Side chains at an antibody interface with a TfoX/Sxy family protein

The surface this binder covers is mainly a helical stretch near the C-terminus of a TfoX/Sxy family protein from Gammaproteobacteria, where charged and polar side chains lie among hydrophobic ones. The binder is an antibody Fv, made of VH and VL. Every structure and outcome here is a computed prediction, and none comes from a laboratory measurement.

Target sequence, possibly one domain of the protein: MKLRDMKGLGPKTEQQLMAIGIQSPEDLKRIGAVPVFLQLQRTRGTAVSLNFLYALVGAIENKSWQEIAKTEKSRLIQELEGYKEFANHNQDGDSHFTW

Starting design: VH: QVQLVQSGAEVKKPGASVKVSCKASGYDFTSRSITWVRQAPGQGLEWMGWITSEYDFTNYAQRLQGRVTMTTDTSTSTAYMELRSLRSDDTAVYYCARKRFYFGGRFTVGLDPWGQGTLVTVSS VL: DIQMTQSPSSLSASVGDRVTITCRASQSSKYGLNWYQQKPGKAPKLLISATSILQSGVPSRFSGSGSGTDFTLTISSLQPDDFATYYCQQSDDITWTFGQGTKLEIK

Co-folded model of the target and the binder:
Amino acid sequence: MKLRDMKGLGPKTEQQLMAIGIQSPEDLKRIGAVPVFLQLQRTRGTAVSLNFLYALVGAIENKSWQEIAKTEKSRLIQELEGYKEFANHNQDGDSHFTW
Amino acid sequence: QVQLVQSGAEVKKPGASVKVSCKASGYDFTSRSITWVRQAPGQGLEWMGWITSEYDFTNYAQRLQGRVTMTTDTSTSTAYMELRSLRSDDTAVYYCARKRFYFGGRFTVGLDPWGQGTLVTVSS
Amino acid sequence: DIQMTQSPSSLSASVGDRVTITCRASQSSKYGLNWYQQKPGKAPKLLISATSILQSGVPSRFSGSGSGTDFTLTISSLQPDDFATYYCQQSDDITWTFGQGTKLEIK
Repeated sequence: MKLRDMKGLGPKTEQQLMAIGIQSPEDLKRIGAVPVFLQLQRTRGTAVSLNFLYALVGAIENKSWQEIAKTEKSRLIQELEGYKEFANHNQDGDSHFTW
Repeated sequence: QVQLVQSGAEVKKPGASVKVSCKASGYDFTSRSITWVRQAPGQGLEWMGWITSEYDFTNYAQRLQGRVTMTTDTSTSTAYMELRSLRSDDTAVYYCARKRFYFGGRFTVGLDPWGQGTLVTVSS
Repeated sequence: DIQMTQSPSSLSASVGDRVTITCRASQSSKYGLNWYQQKPGKAPKLLISATSILQSGVPSRFSGSGSGTDFTLTISSLQPDDFATYYCQQSDDITWTFGQGTKLEIK
């Protein structure tokens, strides 16, 4: 099974994920949607919308991004806040996640 | 040092609105949410909701939905809580607080620091 | 919402006593509980996060324990500075609730 075959993902999203080192559905599930989303934001240099985060979560949970946005938005925003705080407390000079 | 400094006490009549400010210093205001909690005289703590500026997102307690608006001004590092259609049972000390995360295995969330509190008195 | 029931609602104790305050959640706690101390006219102060993690500057006589639905705050040898009201708090992803509080008074 390829990343593009996951619910709500396609060839373009697969290419973006592979560019940051996410090679398989197993990699995405192991690392988690929020750290992967934050790495995409950091490396792309452009705004990556919350809809993309919802799509990553939906791919992992086999749900539409619209369902994720409706039911999980508050939790995901709090997770984003926590991961950013964790990254800021990493004083070794690395400002992004490594796999 | 992280500090949250709130606006002064207010006296309001029923039906009016109040807007309490909370000025943050000592950290990156845009990266963290501000949580609002109130305490009626002699009573316990009641969570009201939280706001983050980064995602333009609010999460309100259900019983306050429709009467509360939380906003931020990132240029002044200030959060605001407005409560409309005031009633006498809205008389309370209103606190702002910042979330604090613990990173052992999963994120745990508490509130630290707190603002000094703002007394809002609603009386006829 | 998860309801938090603290016990007792008030407690009289002497300096040097061992004090235990309990908090029961209506559902099993996934993230553990936080404990706060509040003195009259002051904002609450976070003492313990994640059930048992002492916050910086909090004296070692404070400890927390528990799992599932039952949690405790213990003060091993009560000091004059410890007379206050104590609150437990659960923090899931969506809504937060506090216990009703336990007022600890000097005997």

Numbering is sequential along each chain. Binder residues are marked VH or VL, and all others belong to the target. At the start, CDR-H1 meets Glu81 and Glu85, CDR-H2 gathers around Ile77, and CDR-H3 runs from Gln78 to Phe86. Each round is built on and compared with the working design, the best so far.

Round 1 tests VH Phe57 to Asn, in CDR-H2, which is predicted to hurt binding. The phenylalanine rests against Lys73, Ser74 and Ile77. Asparagine still reaches Lys73 and Ile77 and hydrogen bonds to Ser74, but that bond probably cannot repay the loss of a broad ring. The substitution is dropped.

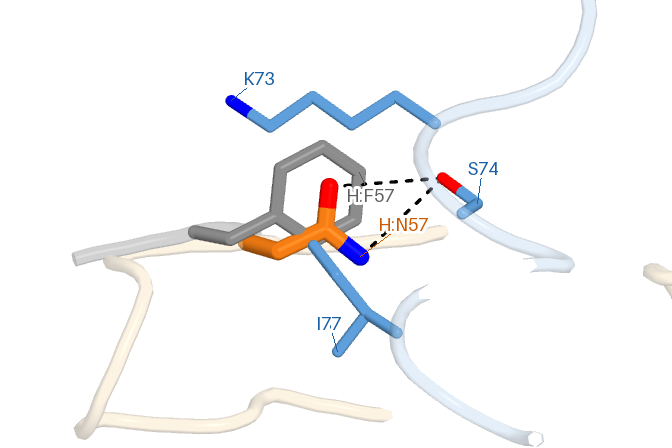
VH Phe57 to Asn beside Lys73, Ser74 and Ile77, with the old side chain gray, the new one orange and target residues blue. These views use one predicted model apiece and draw its polar contacts as dashes; the description keeps to bonds found in a majority of the models.

Round 2 applies VH Arg32 to His (CDR-H1), VH Phe101 to Ser (CDR-H3) and VL Asp93 to Glu (CDR-L3), yielding a binder predicted to be about equivalent. Histidine touches Glu85 without arginine's salt bridge. Serine loses the ring's contact with Gln78 and Gly82, keeps Glu81 and makes a backbone hydrogen bond to Glu85. The longer glutamate reaches Arg75, while VH Lys99 loses its bond to Gln78. Gains may offset losses, and nothing is kept.

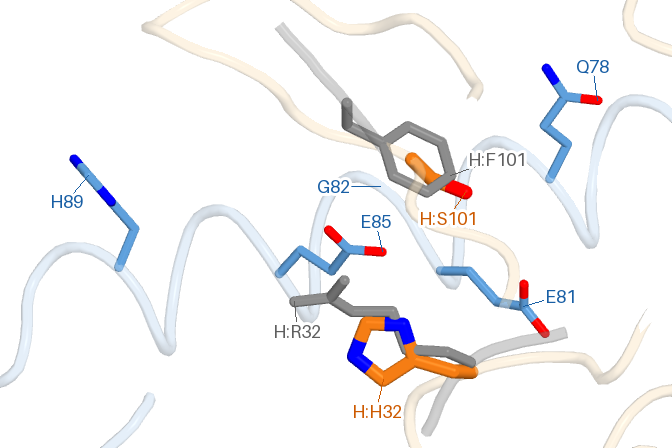
VH Phe101 to Ser and VH Arg32 to His, with Gln78, Glu81, Gly82 and Glu85.

When round 3 introduces VH Gly104 to Arg, in CDR-H3, the modelled complex is tighter. Neither residue makes steady contact with the target, and VH Lys99 loses its salt bridge to Glu81, so the contacts do not explain the gain. The arginine joins the working design.

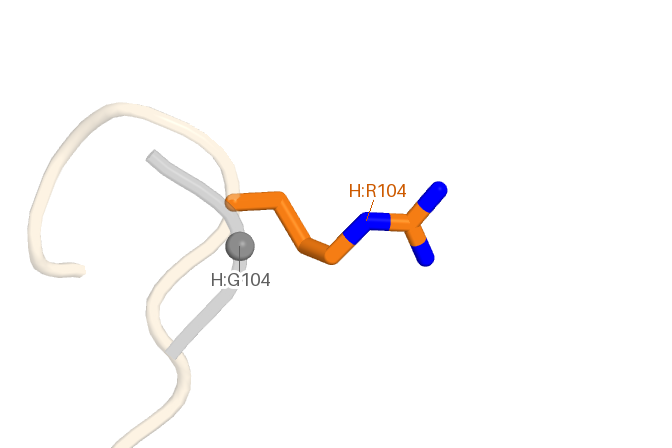
VH Gly104 to Arg, with no target residue near enough to be drawn.

In round 4, VH Phe101 to Lys brings a steep decline in predicted affinity. The ring lies across Gln78, Glu81, Gly82 and Glu85, whereas with lysine the binder cannot be placed reliably. Nearby glutamates might seem to invite a positive charge, but lying flat over Gly82 could cost lysine too much of its hydration. Phenylalanine stays.

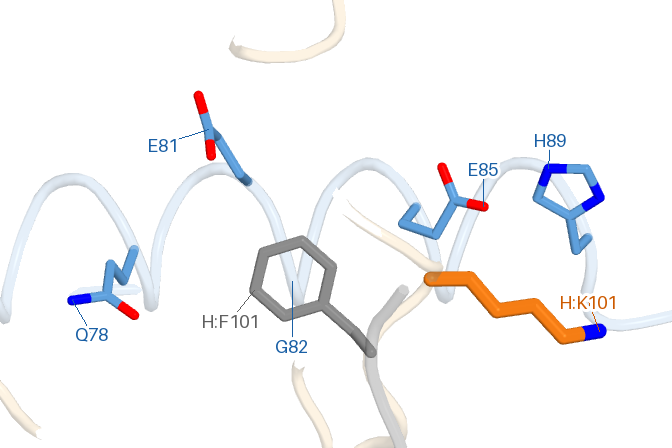
VH Phe101 to Lys, with Gln78, Glu81, Gly82 and Glu85.

Round 5 tests VH Phe57 to His with VL Ile94 to Thr (CDR-L3), which together are predicted to help binding. Histidine keeps a ring against Lys73, Ser74 and Ile77 and adds a hydrogen bond to Ser74, combining what phenylalanine and asparagine each offer. Threonine gives up isoleucine's contact with Ser74, and VL Asp93 now meets Arg75. Both substitutions are carried forward, and the credit cannot be divided.

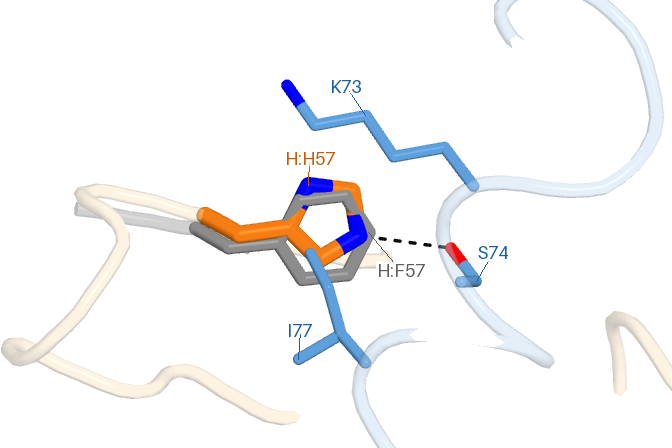
VH Phe57 to His, with Lys73, Ser74 and Ile77.

Round 6 applies VH His57 to Asp, VH Phe103 to Ser (CDR-H3) and VL Tyr31 to Phe (CDR-L1), yielding a far looser binder in the prediction. Aspartate keeps the Ser74 bond but has no ring, serine only grazes Phe86 where phenylalanine lay against it, and a faint VL contact with Arg75 disappears. The binder shifts on the target, plausibly because rings are lost at both ends of the site. All are discarded.

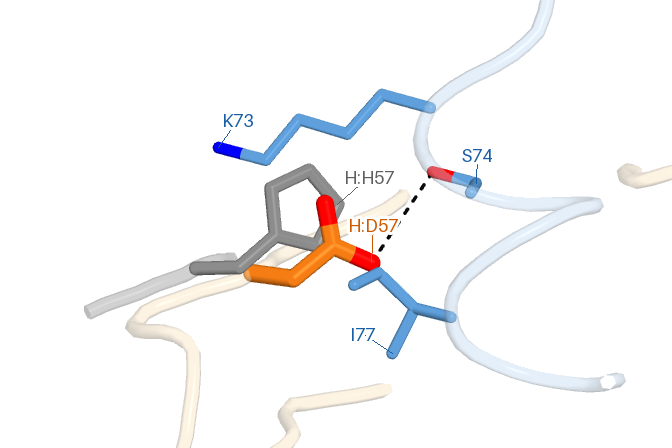
VH His57 to Asp, with Lys73, Ser74 and Ile77.

When round 7 introduces VH Phe107 to Leu (CDR-H3), VL Tyr31 to Asn and VL Asp93 to Asn, the modelled complex is about as tight as before. Leucine trades Tyr83 and Phe86 for Glu79, keeping Gly82. Neither asparagine holds Arg75, so the aspartate's salt bridge goes, but VL Thr94 settles against Ser74 and Arg75, perhaps compensating. The working design is unchanged.

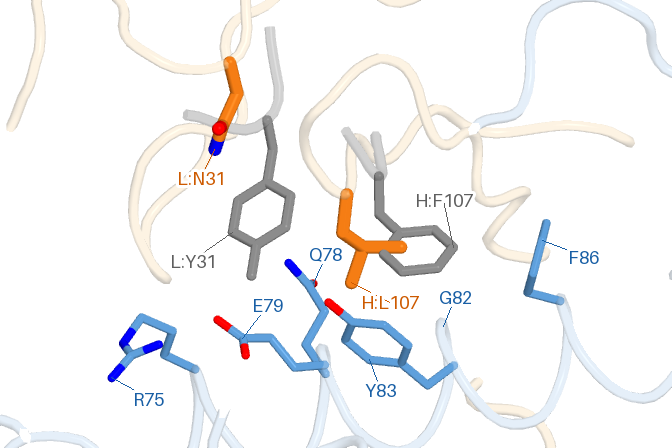
VH Phe107 to Leu and VL Tyr31 to Asn, with Arg75, Glu79, Gly82, Tyr83 and Phe86.

In round 8, VH Phe107 to Tyr brings a decline in predicted affinity. Phenylalanine sits against Gly82, Tyr83 and Phe86, but tyrosine only brushes Gln78 and Glu79. Its hydroxyl probably fits this largely nonpolar patch poorly. VH Phe103 gains Trp99 and VL Thr94 gains Ser74 and Arg75, without making up the loss, and the substitution is dropped.

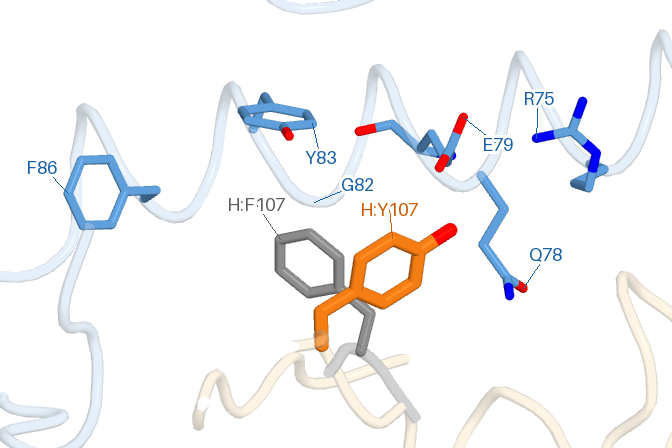
VH Phe107 to Tyr, with Gln78, Glu79, Gly82, Tyr83 and Phe86.

Round 9 tests VH Lys99 to Gln with VH Arg106 to Gly, both in CDR-H3, which are predicted to hurt binding. Glutamine keeps the hydrogen bond to Gln78 but loses lysine's packing there, and VL Asp93 slips off Arg75. VH position 106 has no steady contact either way, though glycine could loosen the loop. Either substitution may be responsible, and neither is kept.

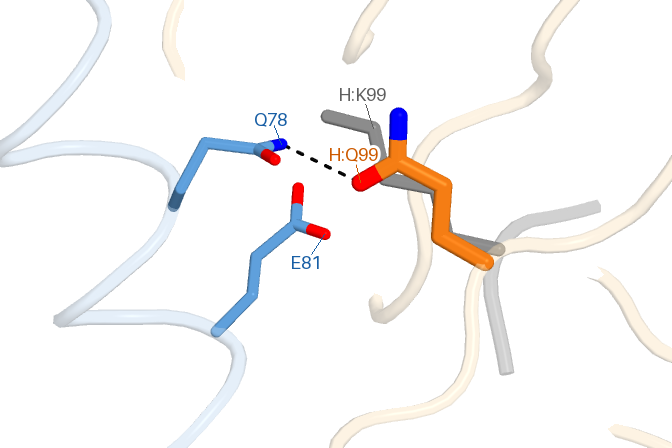
VH Lys99 to Gln, with Gln78 and Glu81.

Round 10 applies VH Phe101 to Glu and VH Phe107 to Leu, yielding a much looser predicted binder. Both rings around Gly82 are gone, and no dependable arrangement of the complex emerges. Leucine is tolerated in round 7, so suspicion falls on the glutamate, whose charge would face Glu81 and Glu85. The pair is discarded.

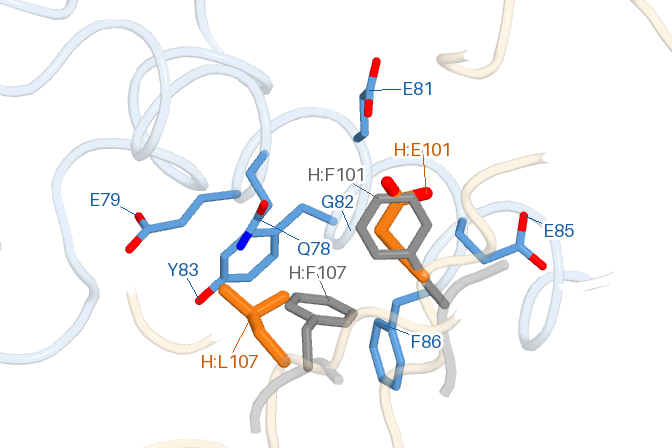
VH Phe101 to Glu and VH Phe107 to Leu, with Glu81, Gly82, Tyr83, Glu85 and Phe86.

When round 11 introduces VH Tyr55 to Phe, in CDR-H2, the modelled complex is essentially no different in strength. The ring still covers Leu50, Ile77 and Leu80, while the hydrogen bond to Lys84 goes and VH Phe107 loses Tyr83. Hydrophobic burial seems to matter more here than the hydroxyl. Tyrosine stays.

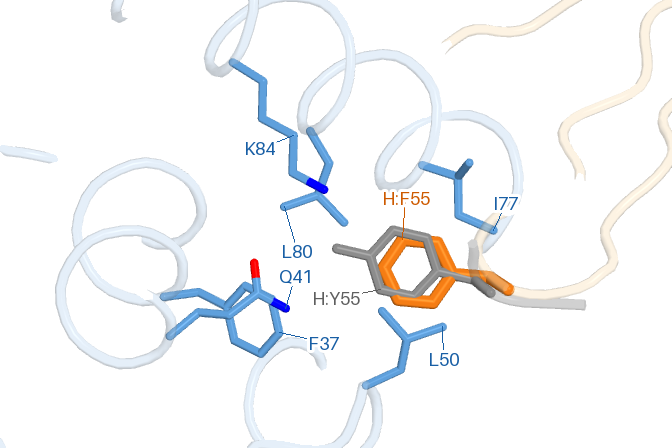
VH Tyr55 to Phe, with Leu50, Ile77, Leu80 and Lys84.

In round 12, VH Thr52 to Ser (CDR-H2), VH Phe107 to Leu and VL Trp96 to Tyr (CDR-L3) bring an improvement in predicted affinity. Serine skims Glu81 as well as Ile77, and leucine again lies against Glu79 and Gly82. Tyrosine hydrogen bonds to Gln78, which tryptophan hardly reaches. Gln78 also gains contact with VH Val109 and a backbone hydrogen bond with VL Asp93, while VL Thr94 meets Ser74. Fuller engagement of Gln78 may explain the gain, and the whole set is carried forward.

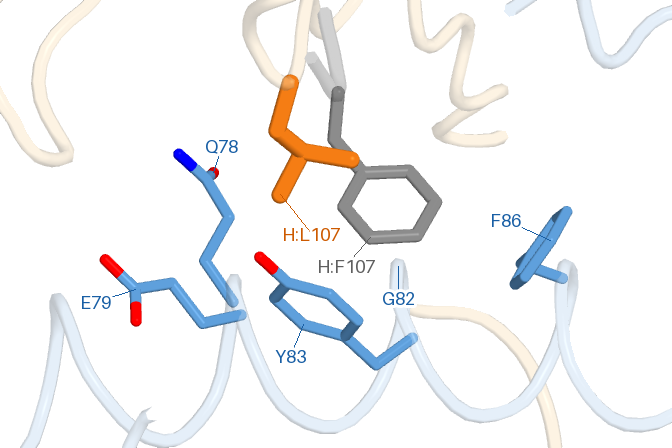
VH Phe107 to Leu, with Gln78, Glu79, Gly82, Tyr83 and Phe86.

Round 13 tests VH Phe101 to Tyr, which is predicted neither to help nor to hurt binding appreciably. The ring still spans Gln78, Glu81, Gly82 and Glu85, though it loses a contact with Phe97. Tyrosine hydrogen bonds to Glu81, while the VH Lys99 salt bridge to Glu81, present again in the working design, disappears. One polar partner appears to replace another, and the substitution is not kept.

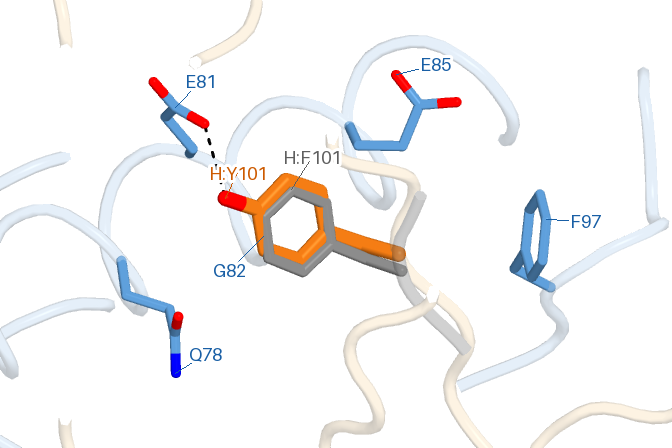
VH Phe101 to Tyr, with Gln78, Glu81, Gly82, Glu85 and Phe97.

Round 14 applies VH Glu54 to Tyr (CDR-H2), VH Lys99 to His and VH Phe101 to Tyr, yielding a tighter predicted binder. The salt bridges to Lys84 and Glu81 go, with VH Tyr54 just brushing Lys84 and VH His99 keeping the Gln78 bond. VH Tyr101 covers less surface but hydrogen bonds to Glu81, as does VH Ser52 now. VH Ser33 bonds to Gln78, and VH Trp50 meets it as VH Val109 withdraws. VL Lys30 also no longer sits near the like-charged Arg75. The richer hydrogen bonding may be what helps, although VH Tyr101 alone makes little difference in round 13. All three enter the working design.

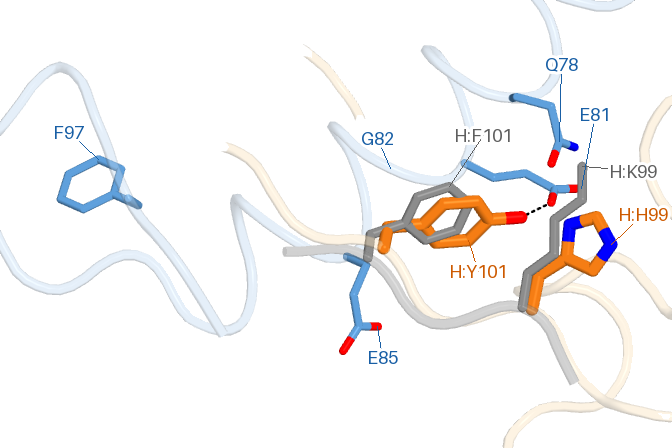
VH Phe101 to Tyr and VH Lys99 to His, with Gln78, Glu81, Gly82 and Glu85.

When round 15 introduces VH His57 to Glu, VH Tyr101 to Phe and VL Thr94 to Ile, the modelled complex is far weaker. Its geometry is too uncertain to read new contacts. The set removes the ring at Ser74, the hydroxyl at Glu81 and the threonine beside Arg75. The last two changes restore residues that serve in earlier designs, which casts suspicion on the glutamate without isolating it. None is kept.

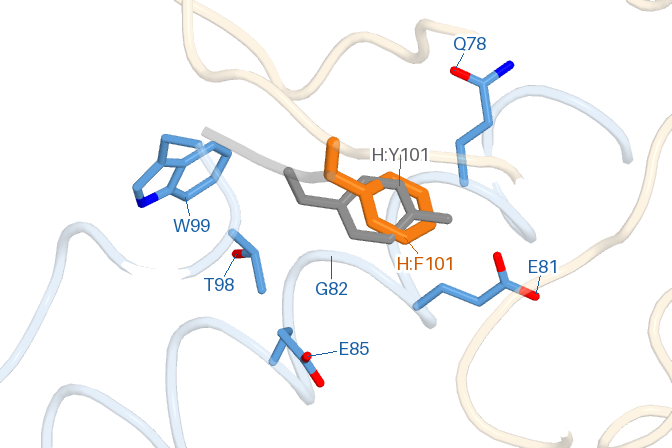
VH Tyr101 to Phe, with Gln78, Glu81, Gly82 and Glu85.

In round 16, VH His57 to Ser, VH Tyr101 to Leu and VH Phe103 to Tyr bring a large decline in predicted affinity. Again the binder has no trustworthy placement. The rings over Ile77 and Glu81 are removed, and a hydroxyl is added to the ring lying on Gly82, Tyr83 and Phe86. Any of these could disturb the fit, and all are discarded.

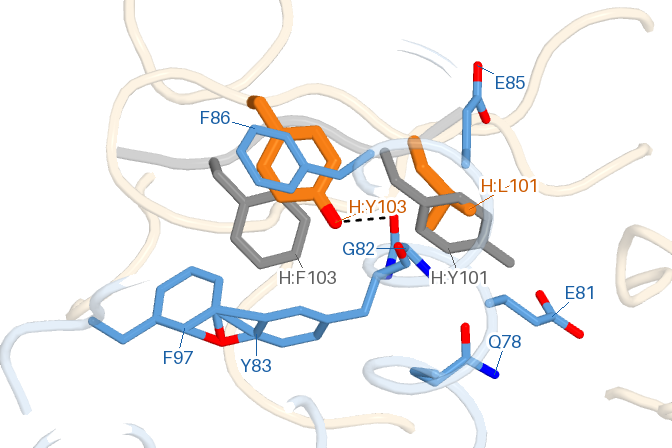
VH Phe103 to Tyr and VH Tyr101 to Leu, with Glu81, Gly82, Tyr83 and Phe86.

Round 17 tests VH Tyr102 to Phe with VH Arg104 to Gln, both in CDR-H3, which leave predicted binding about the same. Only glancing contacts with the target's tail are lost, the tyrosine's with Trp99 and the arginine's with His96 and Thr98. This suggests that the gain in round 3 does not require arginine's charge. The working design stands.

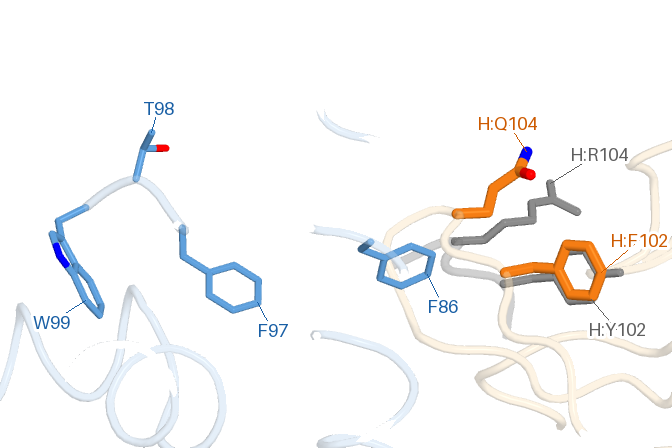
VH Tyr102 to Phe and VH Arg104 to Gln, with Phe97, Thr98 and Trp99.

The best design overall comes from round 14. It has a confidently modelled interface and is predicted to bind far better than the start. It carries Ser52, Tyr54, His57, His99, Tyr101, Arg104 and Leu107 in VH, and Thr94 and Tyr96 in VL.

Final design: VH: QVQLVQSGAEVKKPGASVKVSCKASGYDFTSRSITWVRQAPGQGLEWMGWISSYYDHTNYAQRLQGRVTMTTDTSTSTAYMELRSLRSDDTAVYYCARHRYYFRGRLTVGLDPWGQGTLVTVSS VL: DIQMTQSPSSLSASVGDRVTITCRASQSSKYGLNWYQQKPGKAPKLLISATSILQSGVPSRFSGSGSGTDFTLTISSLQPDDFATYYCQQSDDTTYTFGQGTKLEIK

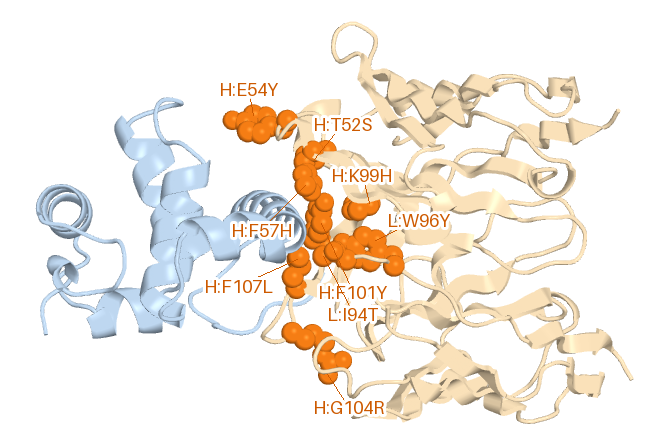
The whole final complex, with the target pale blue, the binder pale orange and side chains that differ from the start as orange spheres.

The predictions favor a binder that lays rings along this helical face and supplies hydrogen bonds to Gln78 and Glu81. VH Trp50 and either tyrosine or phenylalanine at VH position 55 cover the hydrophobic area around Ile77. VH position 57 does best with a ring, and histidine also bonds to Ser74. VH position 101 suits phenylalanine or tyrosine, although serine is tolerated in one combination. VH Phe103 covers Tyr83 and Phe86, with leucine or phenylalanine beside it at VH position 107. Gln78 takes hydrogen bonds from VH Ser33, VH His99 and VL Tyr96, and Glu81 from VH Ser33, VH Ser52 and VH Tyr101. At the edges, VH Arg32 pairs with Glu85 and VL Thr94 meets Ser74 and Arg75, though individual salt bridges often appear dispensable.

The predictions disfavor lysine at VH position 101, tyrosine at VH position 107 and asparagine at VH position 57, each tested alone. With less certainty, because they appear only in combinations, they also argue against glutamate at VH position 101, other ringless residues at VH position 57, and serine or tyrosine in place of VH Phe103.